Designing a minibinder against a DUF6894 family protein

The target is a DUF6894 family protein from Ancylobacter, possibly a single domain of it.

Target sequence: MPIYSFKWSGEELPTEVDLPDEHAAWSEAVMTLGQMLRELDGSFPTEGELEMEVQSETGATVGWISVKTGKGRPPSTHQE

Starting binder, 74 residues: SRRLRRRLLIYLGFFAMAVKEQGKGDIAPEVAAIRKGIDPREALERLYARYKDDPMLAAVVRMLMRLVEELEAQ

The two are predicted to dock like this:
Amino acid sequence: MPIYSFKWSGEELPTEVDLPDEHAAWSEAVMTLGQMLRELDGSFPTEGELEMEVQSETGATVGWISVKTGKGRPPSTHQE
Amino acid sequence: SRRLRRRLLIYLGFFAMAVKEQGKGDIAPEVAAIRKGIDPREALERLYARYKDDPMLAAVVRMLMRLVEELEAQ
């Protein structure tokens, strides 16, 4: 079973997880981050940032999720 | 439960990174104890006492406590 790595920006040691494919690894990352934000129960700082990257066993990036909070009006609408 | 332990380790990594980025001391002994399962509740109680005045860090410690309780119940 392939091994994927979940690493927070600034973290020393990534978490390695056996998952069947990239879709499973990405779904796990999304669910884990979403659950963590929910469990923080609004305590995340008003000016903060966090990022988690998912990598395959070969070191290729599967994807990443970034959450940024800020005071005041946000910058222009986020565009793709 | 592999999923519960996975979540514990991911949340613990977040906690350690957050403490380090805020320059709020050395928690390597507590992190190692929790990863190894050596008196993890005692380590988490020490972390809670140290960081209870930081709402985010306190919330993460409580999440870790719940996960450890669930893992020990299995």

Every structure and binding outcome described here comes from computation rather than experiment.

The first variant carries p.Met17Lys in the binder's helix 1, and its predicted binding is weaker than that of the starting design. Methionine rests against Gly10 in a target loop, whereas lysine reaches target Trp8 and Glu11. A positive charge near a glutamate looks attractive, but no salt bridge forms, and the contacts do not explain the decline. The starting sequence remains the working design.

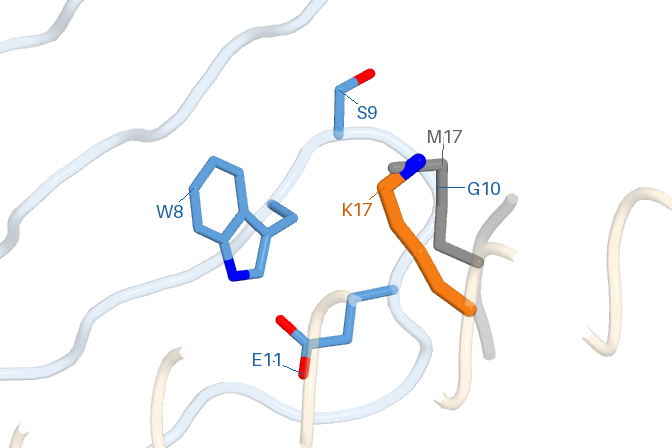
The p.Met17Lys site beside target Trp8, Gly10 and Glu11, with the old side chain gray, the new one orange and target residues blue. Each close-up shows one of several predicted models, with close polar atoms joined by dashes; a bond that most other predictions lack is treated as absent in the text.

Introduce p.Phe14Asp, also in helix 1, and what you get is a large predicted decline in binding. Phenylalanine sits among target Trp8, Met36 and Leu50, while the aspartate variant cannot be placed reliably on the target. Burying a small charged group in this hydrophobic patch probably costs both the ring's contacts and the water around the charge.

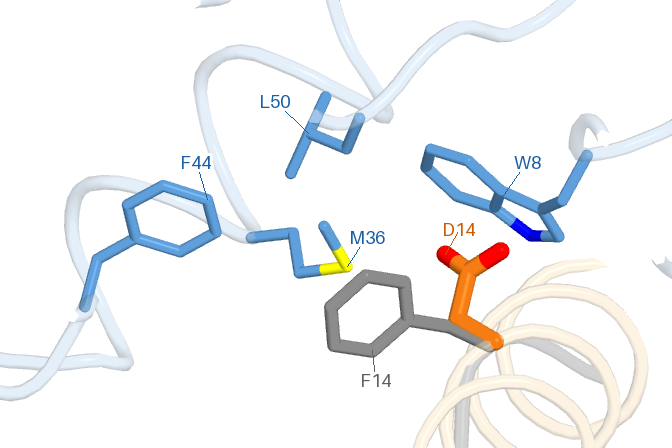
The p.Phe14Asp variant laid onto the earlier design's pose, near target Trp8, Met36 and Leu50.

For the variant with p.Met56Thr and p.Val60Leu, both in helix 4, predicted affinity falls sharply. Methionine lies against the target's Ser43 and Phe44; the shorter threonine instead hydrogen-bonds to the Ser43 backbone. Leucine presses on target Leu40, which valine only grazes. Losing the Phe44 contact may matter, but the two mutations cannot be separated here.

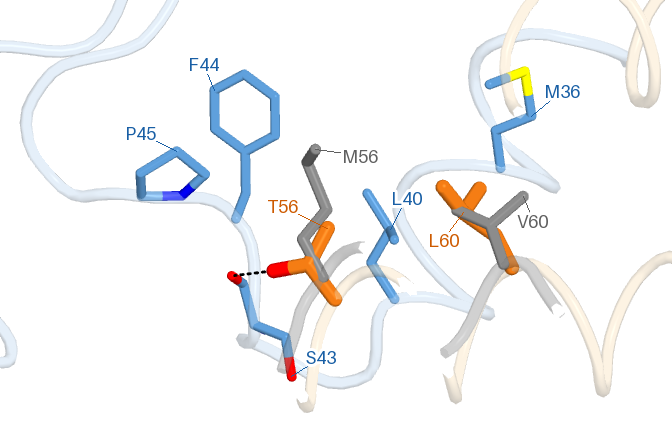
The p.Met56Thr and p.Val60Leu sites near target Leu40, Ser43 and Phe44.

With p.Met17Thr in place, modelled binding is weaker than for the working design. Threonine keeps the contact with target Gly10 and adds Glu11, while target Leu40 exchanges binder Ala59 for Met63 as a partner. These contacts offer no clear reason for the loss.

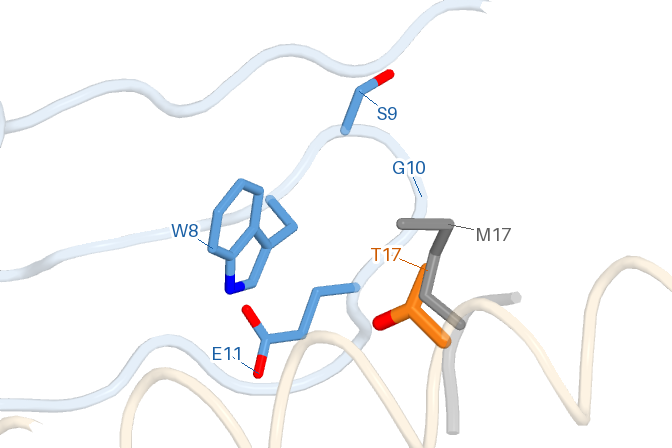
The p.Met17Thr site beside target Gly10 and Glu11.

Our model suggests that combining p.Arg3Gln and p.Phe14Met hinders recognition of the target. Neutral glutamine gives up the salt bridge from the start of helix 1 to target Glu28. Methionine still meets target Trp8, Met36 and Leu50, though a flexible chain may fill that space less well than a flat ring. Either change could be responsible.

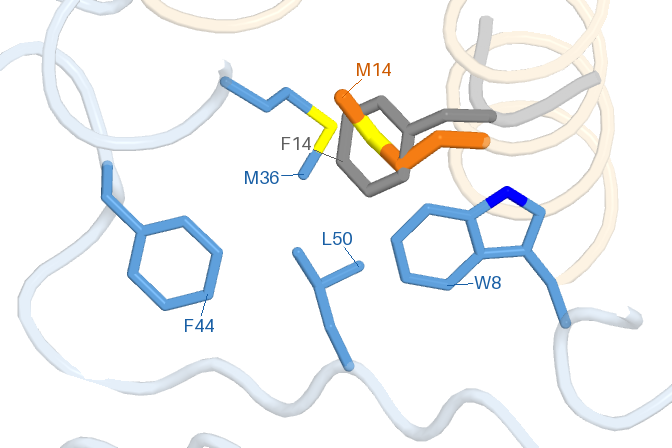
The p.Phe14Met site among target Trp8, Met36 and Leu50.

The predicted verdict on p.Ala59Asn with p.Met63Ala, in helix 4, is improved binding. Asparagine keeps alanine's contact with target Leu40 and adds hydrogen bonds to the Leu40 backbone and to Ser43. Ala63 still touches target Glu39, as methionine does, and binder Met56 gains Leu40. An amide plausibly suits the polar groups where this target helix gives way to a loop, although neither mutation is tested alone. Both enter the working design.

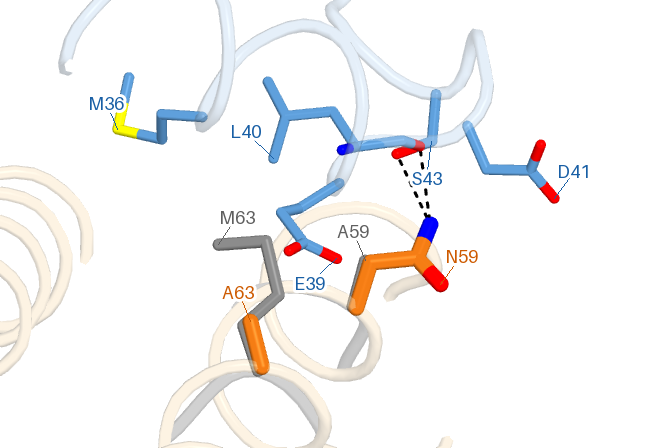
The p.Ala59Asn and p.Met63Ala sites near target Glu39, Leu40 and Ser43.

The next variant pairs p.Tyr11Trp with p.Gly13Lys in helix 1, and its predicted binding is much weaker than that of the working design. Tryptophan retains tyrosine's contacts with target Met36 and Glu39, adding Gln35 and a hydrogen bond to the Thr32 backbone. Where glycine hardly meets the target, lysine touches Glu11 and bonds to the Leu13 backbone. Binder Leu9, however, leaves target Thr15, so the added bulk may disturb how the helix sits.

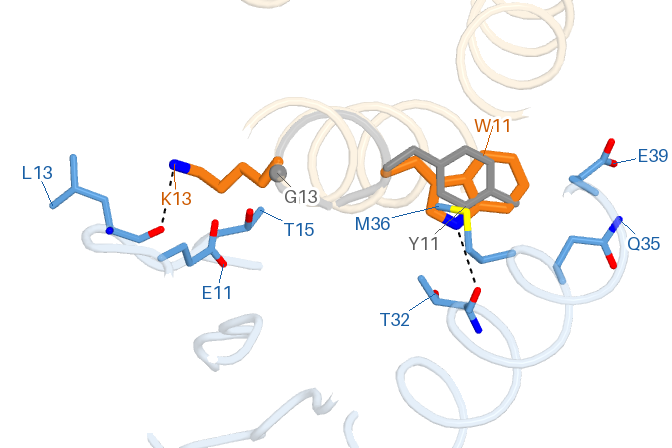
The p.Tyr11Trp and p.Gly13Lys sites near target Glu11, Leu13, Thr32 and Met36.

Introduce p.Arg7Glu in helix 1 and predicted binding drops steeply. Arginine only brushes target Met31, Thr32 and Gln35, yet with glutamate the model finds no dependable arrangement of the complex. Repulsion is a reasonable guess, because the same target helix carries Glu28 and Glu39. A residue can matter even when it makes little direct contact.

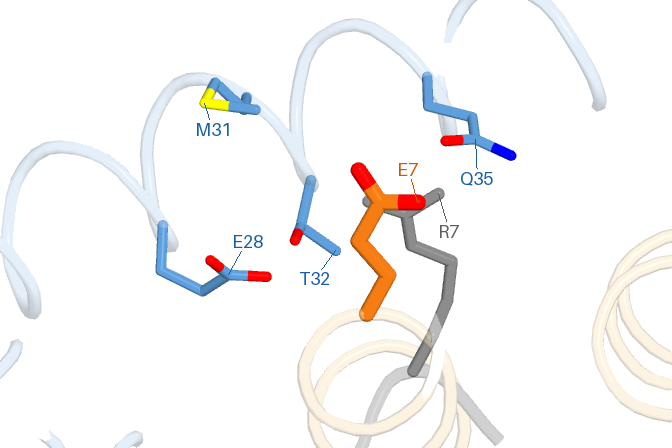
The p.Arg7Glu site near target Glu28, Met31, Thr32 and Gln35.

For p.Arg7Lys together with p.Arg66Tyr, computed affinity stays about level. Lysine preserves the positive charge, lying against target Gln35 and hydrogen-bonding to it. In helix 4, tyrosine abandons arginine's salt bridge with target Glu39 and finds no lasting partner. The effects may cancel, or both may be small. Neither mutation is kept.

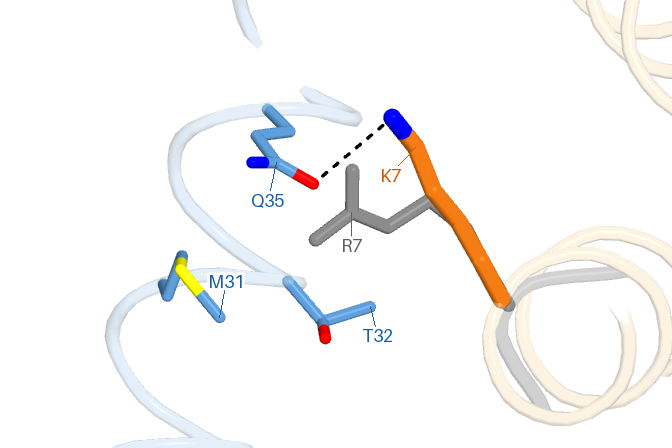
The p.Arg7Lys site beside target Met31, Thr32 and Gln35.

With p.Met56Ala and p.Val60Leu in place, predicted binding is far weaker. Methionine spans target Leu40, Ser43 and Phe44, but alanine is left with only a backbone hydrogen bond to Ser43. Leu60 again reaches target Leu40. This echoes the threonine variant and suggests that position 56 needs length, although both variants also contain Leu60.

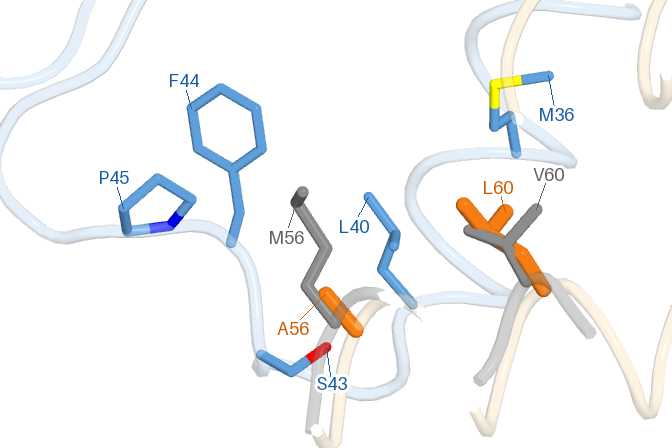
The p.Met56Ala and p.Val60Leu sites near target Leu40, Ser43 and Phe44.

Our model suggests that p.Asn59His with p.Val60Ile has little effect on recognition. Histidine lies against target Leu40 and Asp41 but lacks both of asparagine's hydrogen bonds, while isoleucine contacts Leu40 more fully than valine. Extra packing may offset the lost polar contacts. The working design is unchanged.

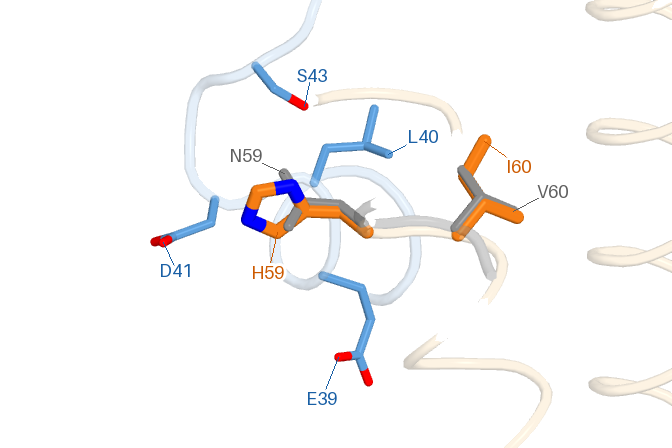
The p.Asn59His and p.Val60Ile sites near target Leu40, Asp41 and Ser43.

The predicted verdict on p.Phe14Tyr with p.Met17Lys is greatly worsened binding. Tyrosine keeps phenylalanine's three target neighbours, and lysine extends methionine's contacts from target Trp8 and Gly10 to Ser9 and Glu11. Elsewhere, binder Leu9, Tyr11 and Met56 each lose a contact. The added hydroxyl may be unwelcome in the hydrophobic patch, but this pair does not isolate it.

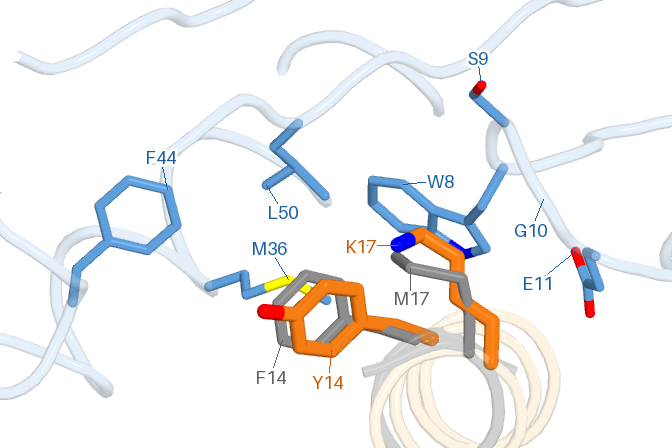
The p.Phe14Tyr and p.Met17Lys sites near target Trp8, Gly10, Met36 and Leu50.

Another variant combines p.Arg3Tyr and p.Met17Leu, and its modelled binding is far weaker than that of the working design. Arg3 by now only skims target Glu28, and tyrosine makes no consistent contact. Leucine keeps target Trp8 but trades Gly10 for Leu50, while binder Ile10 loses target Thr15. Both removing a positive charge and leaving the loop could contribute.

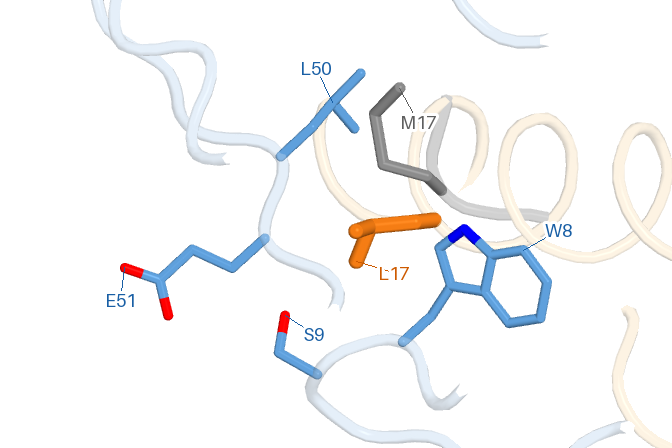
The p.Met17Leu site near target Trp8 and Leu50, with the old binder laid onto the new pose.

Introduce p.Tyr11Phe and p.Pro55Phe and you get no real shift in predicted binding. Phe11 keeps target Met36 and Glu39 and adds Thr32 and Gln35. In helix 4, Phe55 rests on target Ser43, which proline scarcely reaches. Against these gains, binder Met56 loses target Leu40 and Phe44, and binder Arg2 loses its salt bridge to target Asp18. The tyrosine hydroxyl seems dispensable in this combination, which is not carried forward.

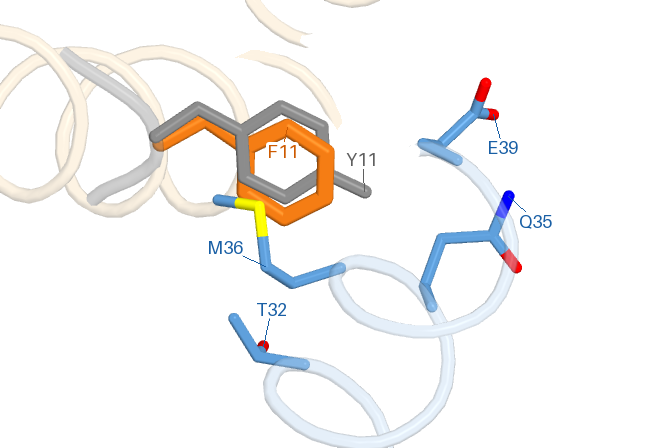
The p.Tyr11Phe site beside target Thr32, Gln35, Met36 and Glu39.

For p.Ile10Val with p.Met56Ala, predicted affinity falls a long way. In helix 1, isoleucine contacts target Phe6, Trp8, Thr15 and Thr32 and makes a backbone hydrogen bond with Trp8; valine loses that bond and Thr15. Ala56 retains only target Leu40. The binder shifts, pulling its Phe14 off target Leu50 and its Asn59 off Leu40. Shortening two hydrophobic side chains at once probably unseats it.

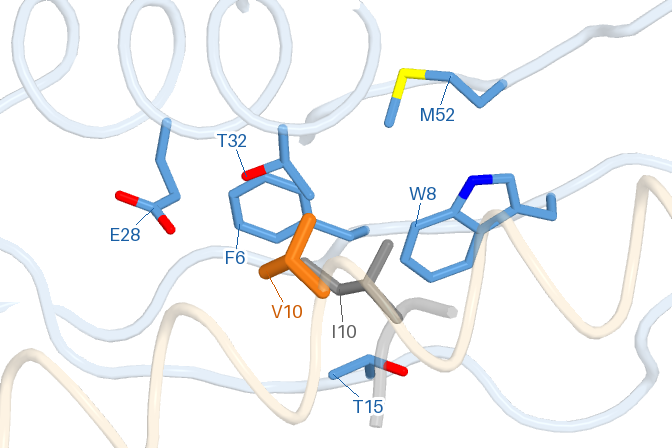
The p.Ile10Val site among target Phe6, Trp8, Thr15 and Thr32.

With p.Met17Lys and p.Val60Leu in place, predicted binding is stronger than for the working design. Lysine keeps target Trp8 and Gly10 and adds Ser9. Leucine reaches both Met36 and Leu40 on the target, plausibly filling space that valine leaves open. Both mutations have appeared in poorer variants, but here Phe14 and Met56 are intact, and Asn59 and Ala63 are present. Context evidently matters, and neither mutation can take sole credit. Both join the working design.

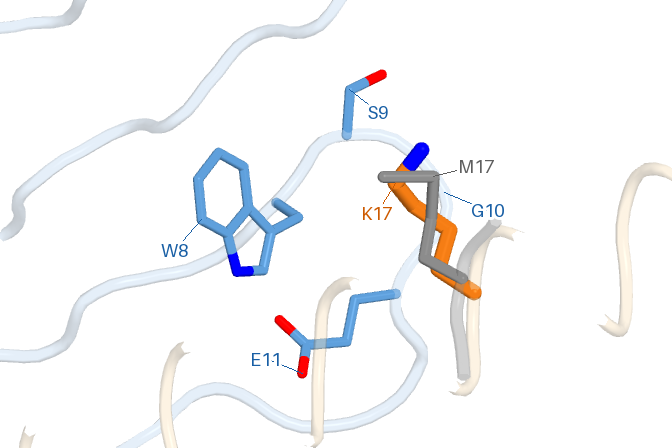
The p.Met17Lys site beside target Trp8, Ser9 and Gly10.

Our model suggests that p.Arg7Ser with p.Ile10Lys severely hinders recognition. Serine loses the contact that arginine now makes with target Gln35. Lysine gains a salt bridge to target Glu28 and a hydrogen bond to Thr32, but no longer packs against Trp8, although the backbone bond survives. Binder Tyr11 also loses contacts with the target helix. The new polar bonds apparently cannot repay what the pair removes.

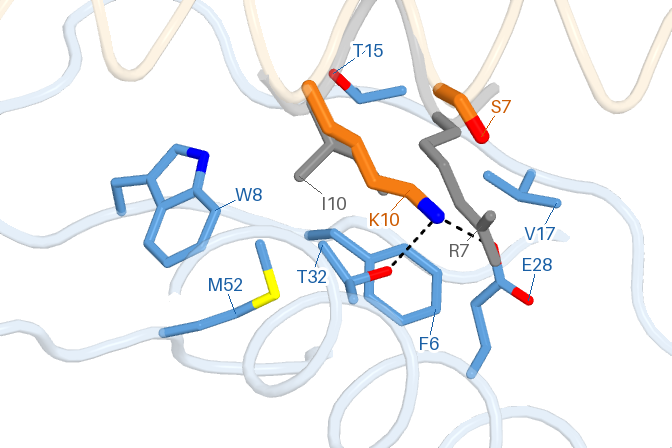
The p.Arg7Ser and p.Ile10Lys sites near target Phe6, Trp8, Glu28 and Thr32.

The predicted verdict on p.Arg3Lys with p.Phe14Asp is drastically worsened binding. The working design has Arg3 salt-bridged to target Glu28 and Phe14 against Trp8, Met36 and Leu50, but the variant has no trustworthy placement. Lysine conserves the charge, and Asp14 alone has already produced this result, so aspartate is the likely cause.

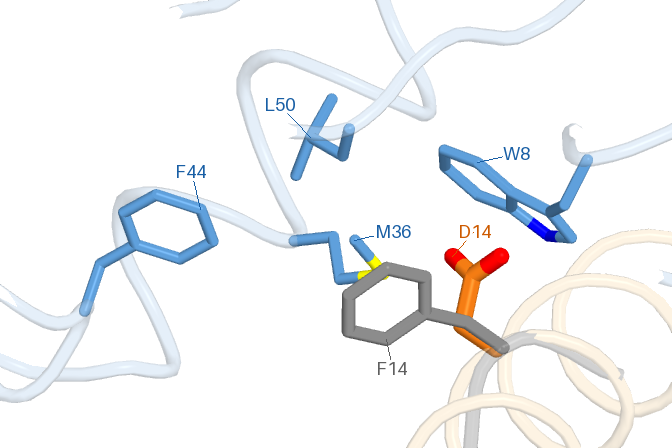
The p.Phe14Asp site near target Trp8, Met36 and Leu50, with the variant laid onto the earlier design's pose.

The variant assessed next is p.Ala18Thr, in helix 1, and its predicted binding is stronger than that of the working design. Neither alanine nor threonine makes steady contact with the target. Neighbouring binder Lys17, however, exchanges packing against target Ser9 for a hydrogen bond to its backbone, and gains Glu11. The benefit may therefore be indirect, though the contacts do not show how it arises. The mutation is kept.

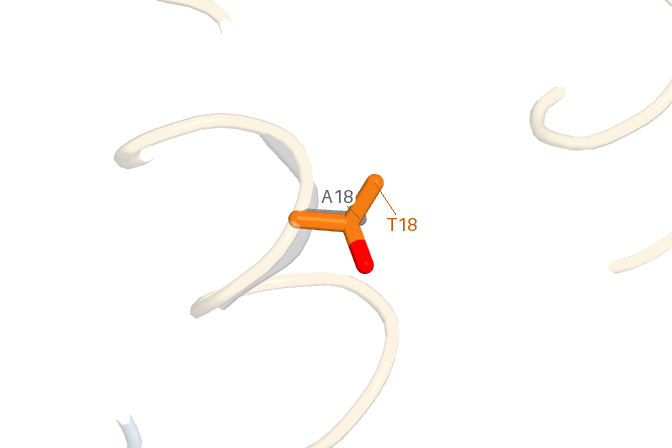
The p.Ala18Thr site, with no target residue close enough to be drawn.

This last variant is the best design overall, carrying p.Met17Lys, p.Ala18Thr, p.Ala59Asn, p.Val60Leu and p.Met63Ala. Its interface is modelled with confidence, and its predicted binding is far better than that of the starting design.

Final binder sequence: SRRLRRRLLIYLGFFAKTVKEQGKGDIAPEVAAIRKGIDPREALERLYARYKDDPMLANLVRALMRLVEELEAQ

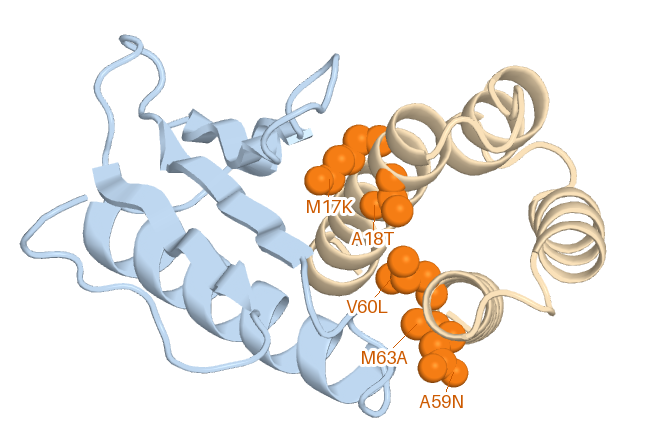
The whole final complex, with the target pale blue, the binder pale orange and side chains that differ from the start as orange spheres.

Against this target, the predictions favor a hydrophobic centre on binder helix 1. Ile10 meets target Phe6, Trp8, Thr15 and Thr32, and Phe14 meets Trp8, Met36 and Leu50. Every variant replacing either fares worse, though only aspartate at position 14 is tested alone. Beside them, tyrosine or phenylalanine at position 11 covers target Met36 and Glu39. On helix 4, the predictions favor a long Met56 reaching target Leu40, Ser43 and Phe44, Asn59 hydrogen-bonding to Leu40 and Ser43, and Leu60 against Met36 and Leu40, with Ala63 alongside. Most of these preferences come from paired mutations.

Around the edge, the predictions favor arginine or lysine at binder position 7, and the final design has salt bridges from Arg2, Lys20 and Arg66 to target Asp18, Glu12 and Glu39, respectively. Lys17 suits the target loop from Ser9 to Glu11 only in some backgrounds, and is best accompanied by Thr18. The predictions argue against acidic residues at positions 7 and 14 and, less cleanly, against shortening positions 10 or 56, placing a charge at 10, or enlarging 11 and 13 together.